User: What is the starting design, and how does it sit on its target?

Target: MPLLDRRIGLVIAALIASFAGCGPPEYCRVSGIVTHNGKPVPFLQIRLAPVILDSGRPPLAMSDKDGKFEMTTGRTVGVKNGEYTVHIEDPVAVDGAKTSTDPDYLYCVDKYSPKNSALKLTIDHHLDNFELVLE

Starting binder: YDYGYVNKAGEVEDVASPDAAADALAEEFGVDDDNVDLAAPWDQPDLDDPSKISTYVLVEGRRLVGGEYKRYRRIYRLRPQ

Reply: The target is a carboxypeptidase regulatory-like domain-containing protein from a Planctomycetales bacterium, possibly just one domain of it. All structures and outcomes here are model predictions, untested by experiment.

The 81-residue minibinder runs its second strand along target loops, hydrogen bonding to Arg57, Thr72 and Gly74. Binder Asp19 and Asp37 pair with target Arg75 and Arg57, respectively. Binder Trp42 and Leu58 cover target Met62, while binder Tyr1, Tyr3, Glu60 and Arg73 gather around target Gln45, Arg47 and Glu89.

User: What happens with valine 36 to serine plus arginine 73 to tyrosine?

Reply: This mutant is strongly disfavored by the calculation, and no reliable binding arrangement emerges. In the parent sequence, the best design so far, Val36 bonds through its backbone to target Arg57. Arg73, in the fifth strand, forms a salt bridge with target Glu89 and hydrogen bonds to Gln45 and the Pro91 backbone. Tyrosine lacks that charge, and serine suits strands less than valine does, so either mutation could be responsible.

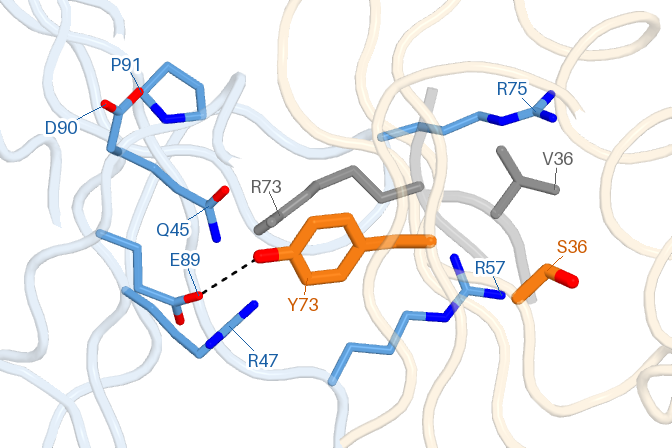
Arginine 73 to tyrosine and valine 36 to serine near target Gln45, Arg47, Arg57 and Glu89, with old side chains gray, new ones orange and target residues blue. Here and below, any dashes link polar atoms that lie close in one sampled model; the text follows the consensus of the predictions, so the two can differ.

User: And glutamate 60 to tyrosine, in the fourth strand?

Reply: Predicted binding is greatly reduced, again without a dependable placement. Glu60 forms a salt bridge with target Arg47, which a bulky, neutral ring cannot reproduce.

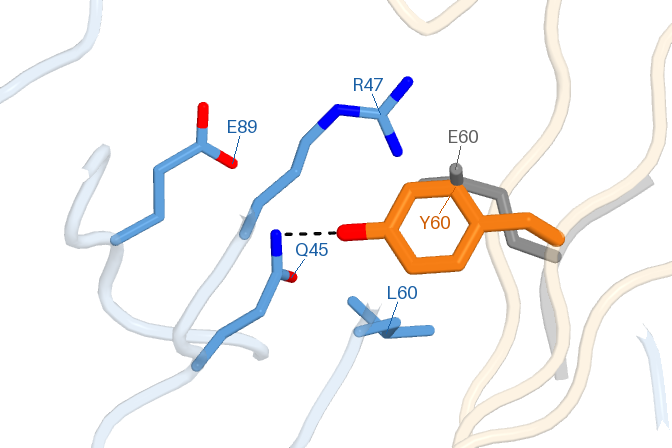
Glutamate 60 to tyrosine near target Gln45, Arg47 and Glu89.

User: What about aspartate 34 to glutamate, in a loop?

Reply: It ranks better and becomes the parent sequence. Either residue bonds through its backbone to target Arg57, and binder Tyr1 actually loses contact with target Arg47, so the contacts don't explain the gain.

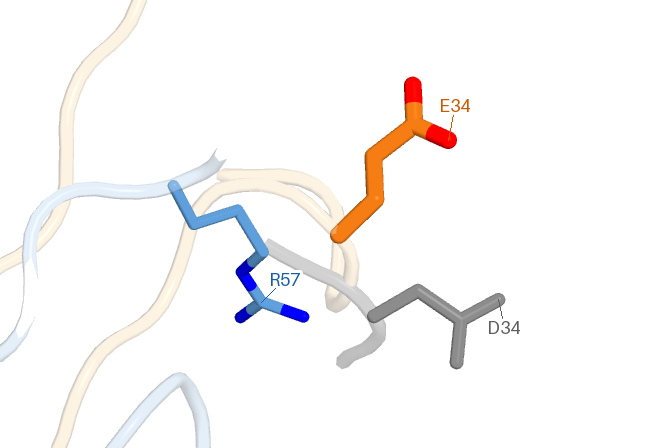
Aspartate 34 to glutamate beside target Arg57.

User: How does asparagine 7 to isoleucine fare with leucine 38 to serine?

Reply: The pair is expected to reduce affinity. Loop position 7 only grazes the target either way. In the second strand, Ser38 keeps the backbone bonds to target Thr72 and Gly74 but loses leucine's packing against Arg75, and binder Asp23 loses its salt bridge to that arginine. Weaker support there is a plausible cause, though neither mutation is isolated.

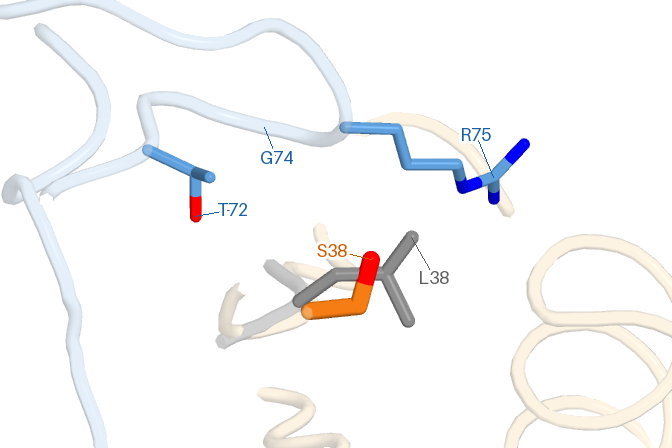
Leucine 38 to serine beside target Thr72, Gly74 and Arg75.

User: Tyrosine 3 to arginine with glutamate 60 to proline?

Reply: Together they are predicted to destabilize the complex severely. Loop residue Tyr3 gives up hydrogen bonds to target Arg47 and Glu89, and position 60 loses its links to target Gln45 and Arg47. The binder shifts, breaking salt bridges to target Arg75. Proline may disrupt the strand and arginine may repel target Arg47, but their effects cannot be separated.

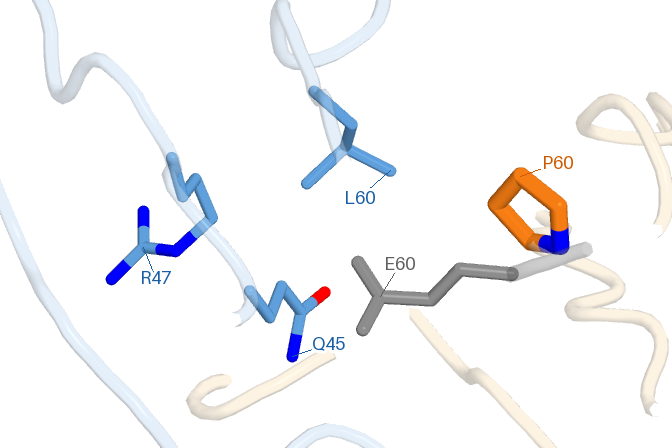
Glutamate 60 to proline near target Gln45, Arg47 and Leu60.

User: Tyrosine 1 to phenylalanine with isoleucine 75 to phenylalanine?

Reply: Predicted binding is essentially unchanged, so the parent sequence stays. The terminal residue loses its hydrogen bond to target His87 and its contact with Pro114. In the fifth strand, Phe75 extends the packing from target Pro91 to Val92. These changes might cancel, or neither may matter much.

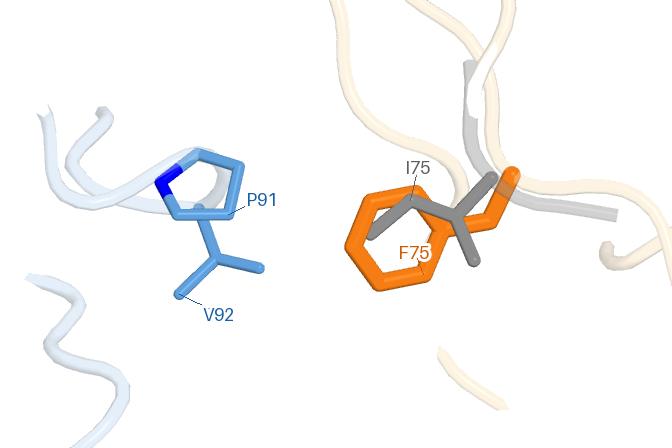
Isoleucine 75 to phenylalanine beside target Pro91 and Val92.

User: What does arginine 73 to methionine do?

Reply: The calculation disfavors it. Methionine still rests against target Pro91 but loses the Glu89 salt bridge and the hydrogen bonds to Gln45 and the Pro91 backbone. Arginine's charged tip apparently earns its place despite the nearby positive charge of target Arg47.

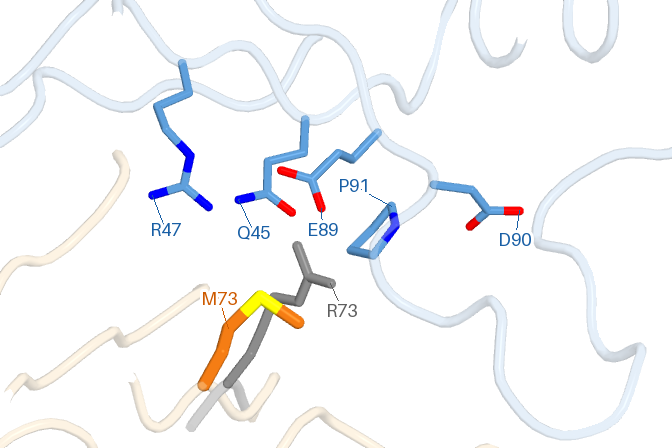
Arginine 73 to methionine among target Gln45, Arg47, Glu89 and Pro91.

User: And tyrosine 3 to aspartate?

Reply: This mutant ranks about level with the parent sequence and is not kept. The hydrogen bonds to target Arg47 and Glu89 vanish with no lasting replacement, suggesting that they are dispensable.

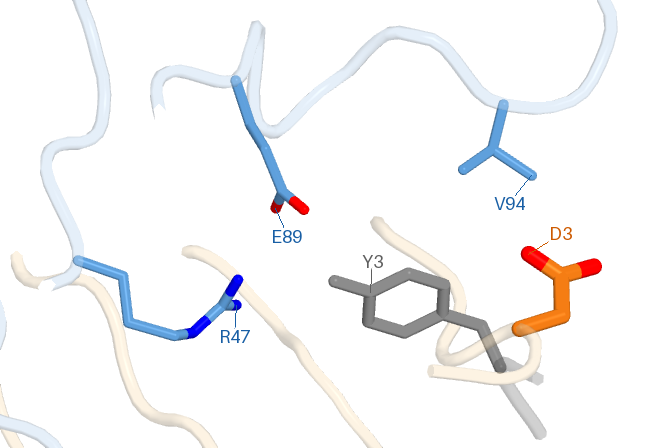
Tyrosine 3 to aspartate near target Arg47, Glu89 and Val94.

User: How about glutamate 34 to leucine?

Reply: It is expected to reduce affinity sharply. The backbone bond to target Arg57 disappears, as does binder Asp37's packing against target Gly74. Since aspartate and glutamate both preserve that bond, an acidic side chain may help position this loop by the arginine.

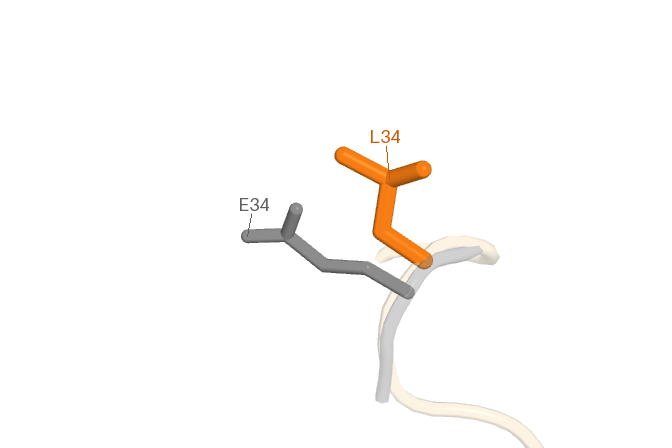
Glutamate 34 to leucine, with the old binder overlaid on the new pose.

User: Alanine 40 to asparagine, in the loop after the second strand?

Reply: The calculation is about indifferent, and the mutation is left out. Alanine only brushes target Glu70 and Thr72, whereas asparagine hydrogen bonds to Glu70. That bond may merely replace one with water.

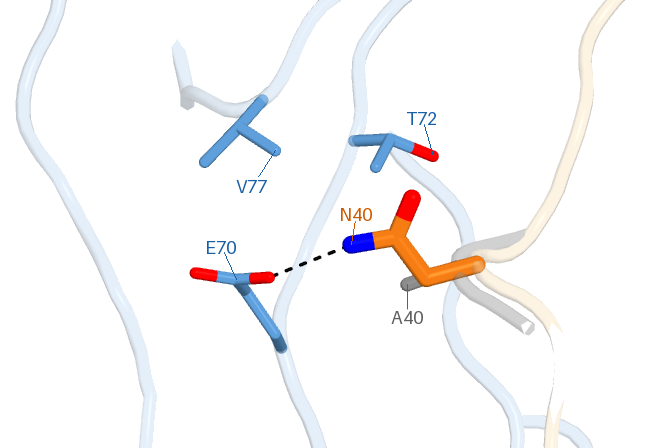
Alanine 40 to asparagine near target Glu70 and Thr72.

User: Aspartate 43 to glutamate, in the third strand?

Reply: Expected affinity stays about the same, as does the parent sequence. Aspartate skims target Asp64 and Lys65, and glutamate skims Phe43 and Lys65, so the extra length finds no firm partner.

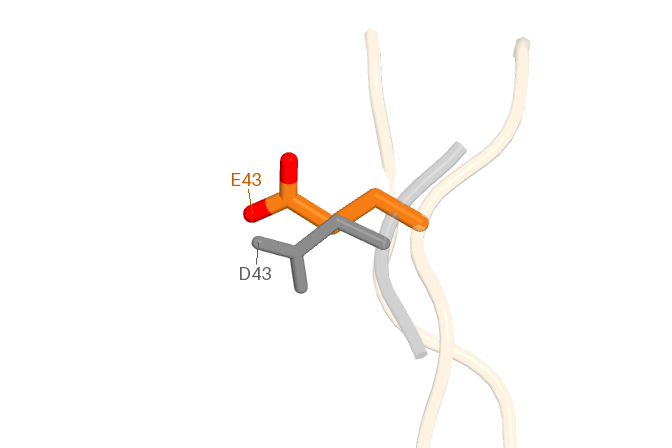
Aspartate 43 to glutamate on the binder.

User: What about glutamate 60 to glutamine?

Reply: Predicted binding is reduced. Glutamine keeps the hydrogen bond to target Gln45 and touches target Leu60, but the Arg47 salt bridge is gone. With size nearly constant, this points to the negative charge, which tyrosine and proline also lack.

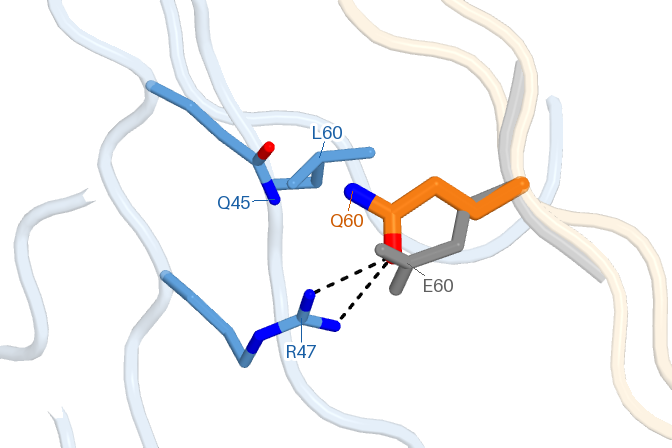
Glutamate 60 to glutamine beside target Gln45, Arg47 and Leu60.

User: Leucine 58 to methionine, in the fourth strand?

Reply: That mutant ranks worse. Methionine retains contact with target Gln45 and Met62 but trades Pro91 for Leu60, while binder Asp37 and Ala39 lose their packing against that leucine. Leucine's compact, branched shape may fit this patch better.

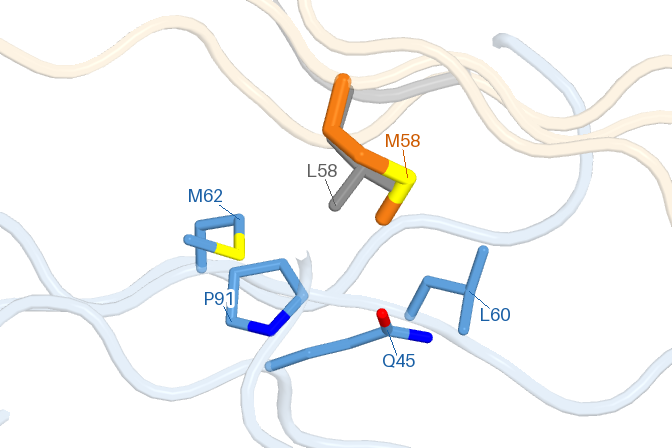
Leucine 58 to methionine among target Gln45, Leu60, Met62 and Pro91.

User: Asparagine 7 to serine with leucine 78 to isoleucine?

Reply: The combination is favored by the calculation, and both mutations enter the parent sequence. Ser7, like asparagine, only grazes target Pro91 and Val92, and position 78, in the fifth strand, has no persistent target contact either way. The contacts neither explain the gain nor show which mutation supplies it.

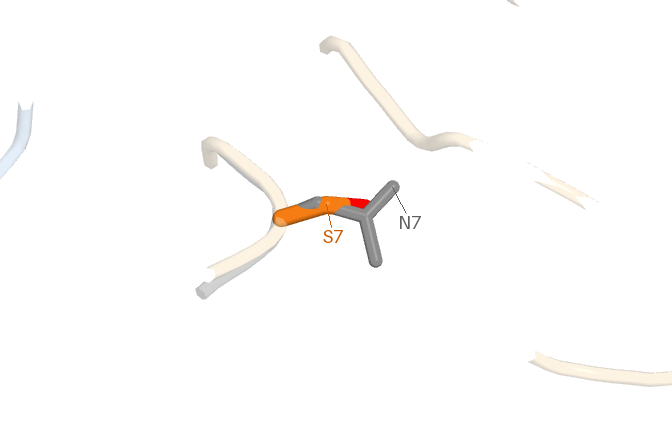
Asparagine 7 to serine on the binder.

User: And isoleucine 75 to leucine?

Reply: It is predicted to destabilize the complex. Both residues make only glancing contact with target Val92 in this comparison, so the interface offers no clear explanation.

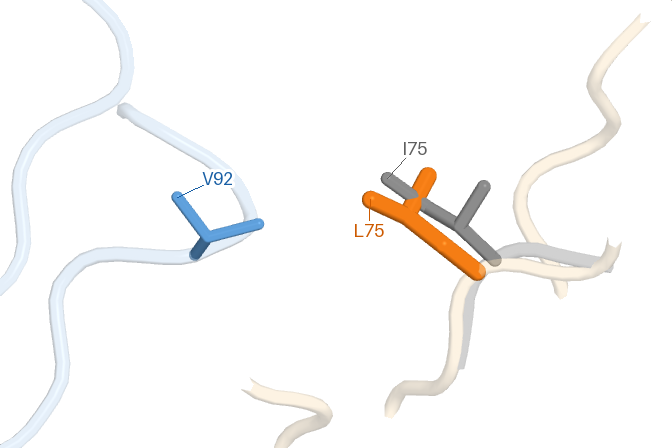
Isoleucine 75 to leucine near target Val92.

User: Tryptophan 42 to tyrosine, in the third strand?

Reply: This is expected to enhance affinity and is carried forward. In the parent sequence, tryptophan lies against target Met62 and Asp64, and tyrosine adds Phe43. Binder Tyr1 also gains a hydrogen bond to target His87, and binder Ala9 meets target Val92. The smaller ring may let the surfaces settle together better.

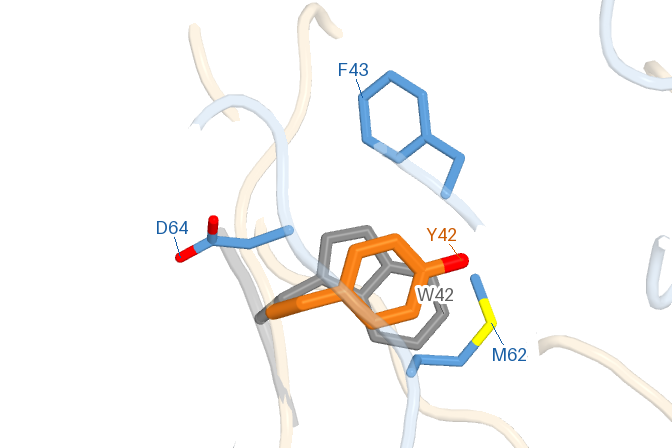
Tryptophan 42 to tyrosine beside target Phe43, Met62 and Asp64.

User: Leucine 58 to phenylalanine with isoleucine 75 to valine?

Reply: The pair ranks worse. Phe58 adds target Pro91 to its contacts with Gln45, Leu60 and Met62, while the shorter Val75 loses Pro91. The binder shifts, and its Tyr1 leaves target Arg47, His87 and Pro114. Crowding by the ring could be the cause, but the valine may also contribute.

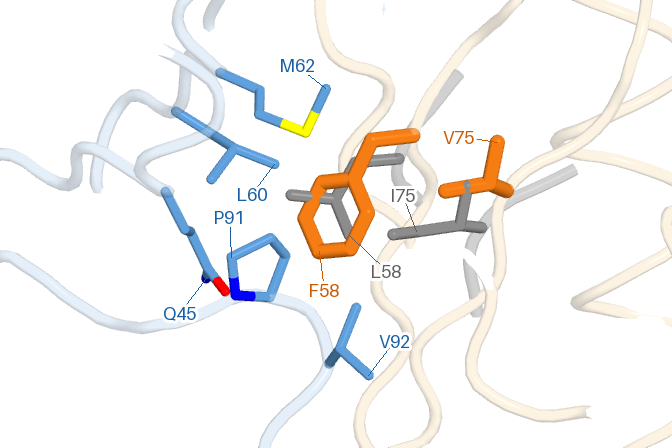
Leucine 58 to phenylalanine and isoleucine 75 to valine near target Gln45, Leu60, Met62 and Pro91.

User: Aspartate 23 to proline, in the first helix?

Reply: Predicted binding is reduced. Binder Asp23 and Asp19 both lose their salt bridges to target Arg75, which instead bonds to the backbone of binder Asp33 and Val36. Proline removes a charge and may also distort the helix.

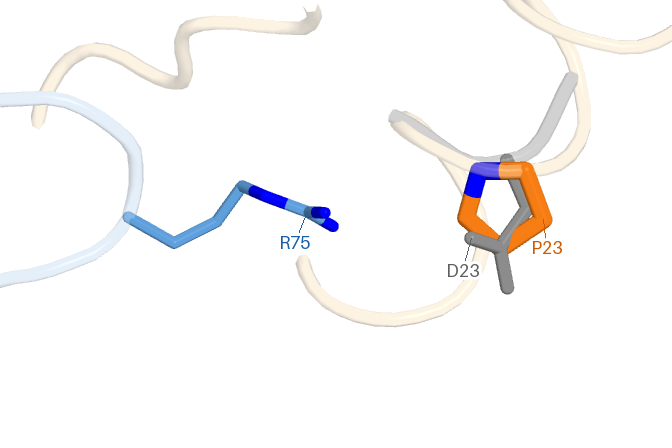
Aspartate 23 to proline near target Arg75.

User: Which design is best overall?

Reply: It combines asparagine 7 to serine, aspartate 34 to glutamate, tryptophan 42 to tyrosine and leucine 78 to isoleucine. It ranks far better than the start, with a confidently predicted interface.

Final binder: YDYGYVSKAGEVEDVASPDAAADALAEEFGVDDENVDLAAPYDQPDLDDPSKISTYVLVEGRRLVGGEYKRYRRIYRIRPQ

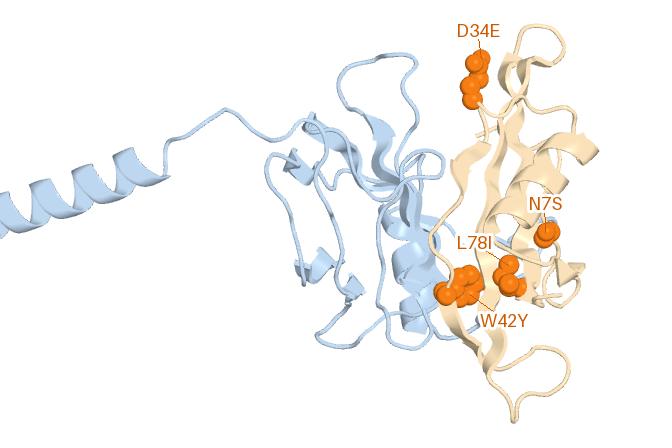
The final complex, with the target pale blue, the binder pale orange and side chains that differ from the start as orange spheres.

User: So what does this target want from a binder?

Reply: The predictions favor charges matched to its own. Binder Glu60 pairs with target Arg47 and binder Arg73 with target Glu89, and both hydrogen bond to target Gln45. Binder Asp19, Asp23 and Asp33 surround target Arg75, while binder Asp37 pairs with target Arg57. Binder position 34 favors an acid, preferably glutamate, and the neighboring strand supplies backbone bonds to target Arg57, Thr72 and Gly74.

For packing, the predictions favor moderately sized side chains: binder Tyr42 over target Phe43 and Met62, Leu58 over target Gln45, Leu60 and Met62, and Ile75 by target Pro91. Binder Leu38, against target Arg75, is probably worth keeping. Binder positions 3, 40 and 43 tolerate the single mutations tried, and an extra hydrogen bond does not guarantee a gain.

The predictions argue against removing the charge at binder positions 34, 60 or 73, putting methionine at 58 or leucine at 75, and introducing proline into the contacting helix or strands.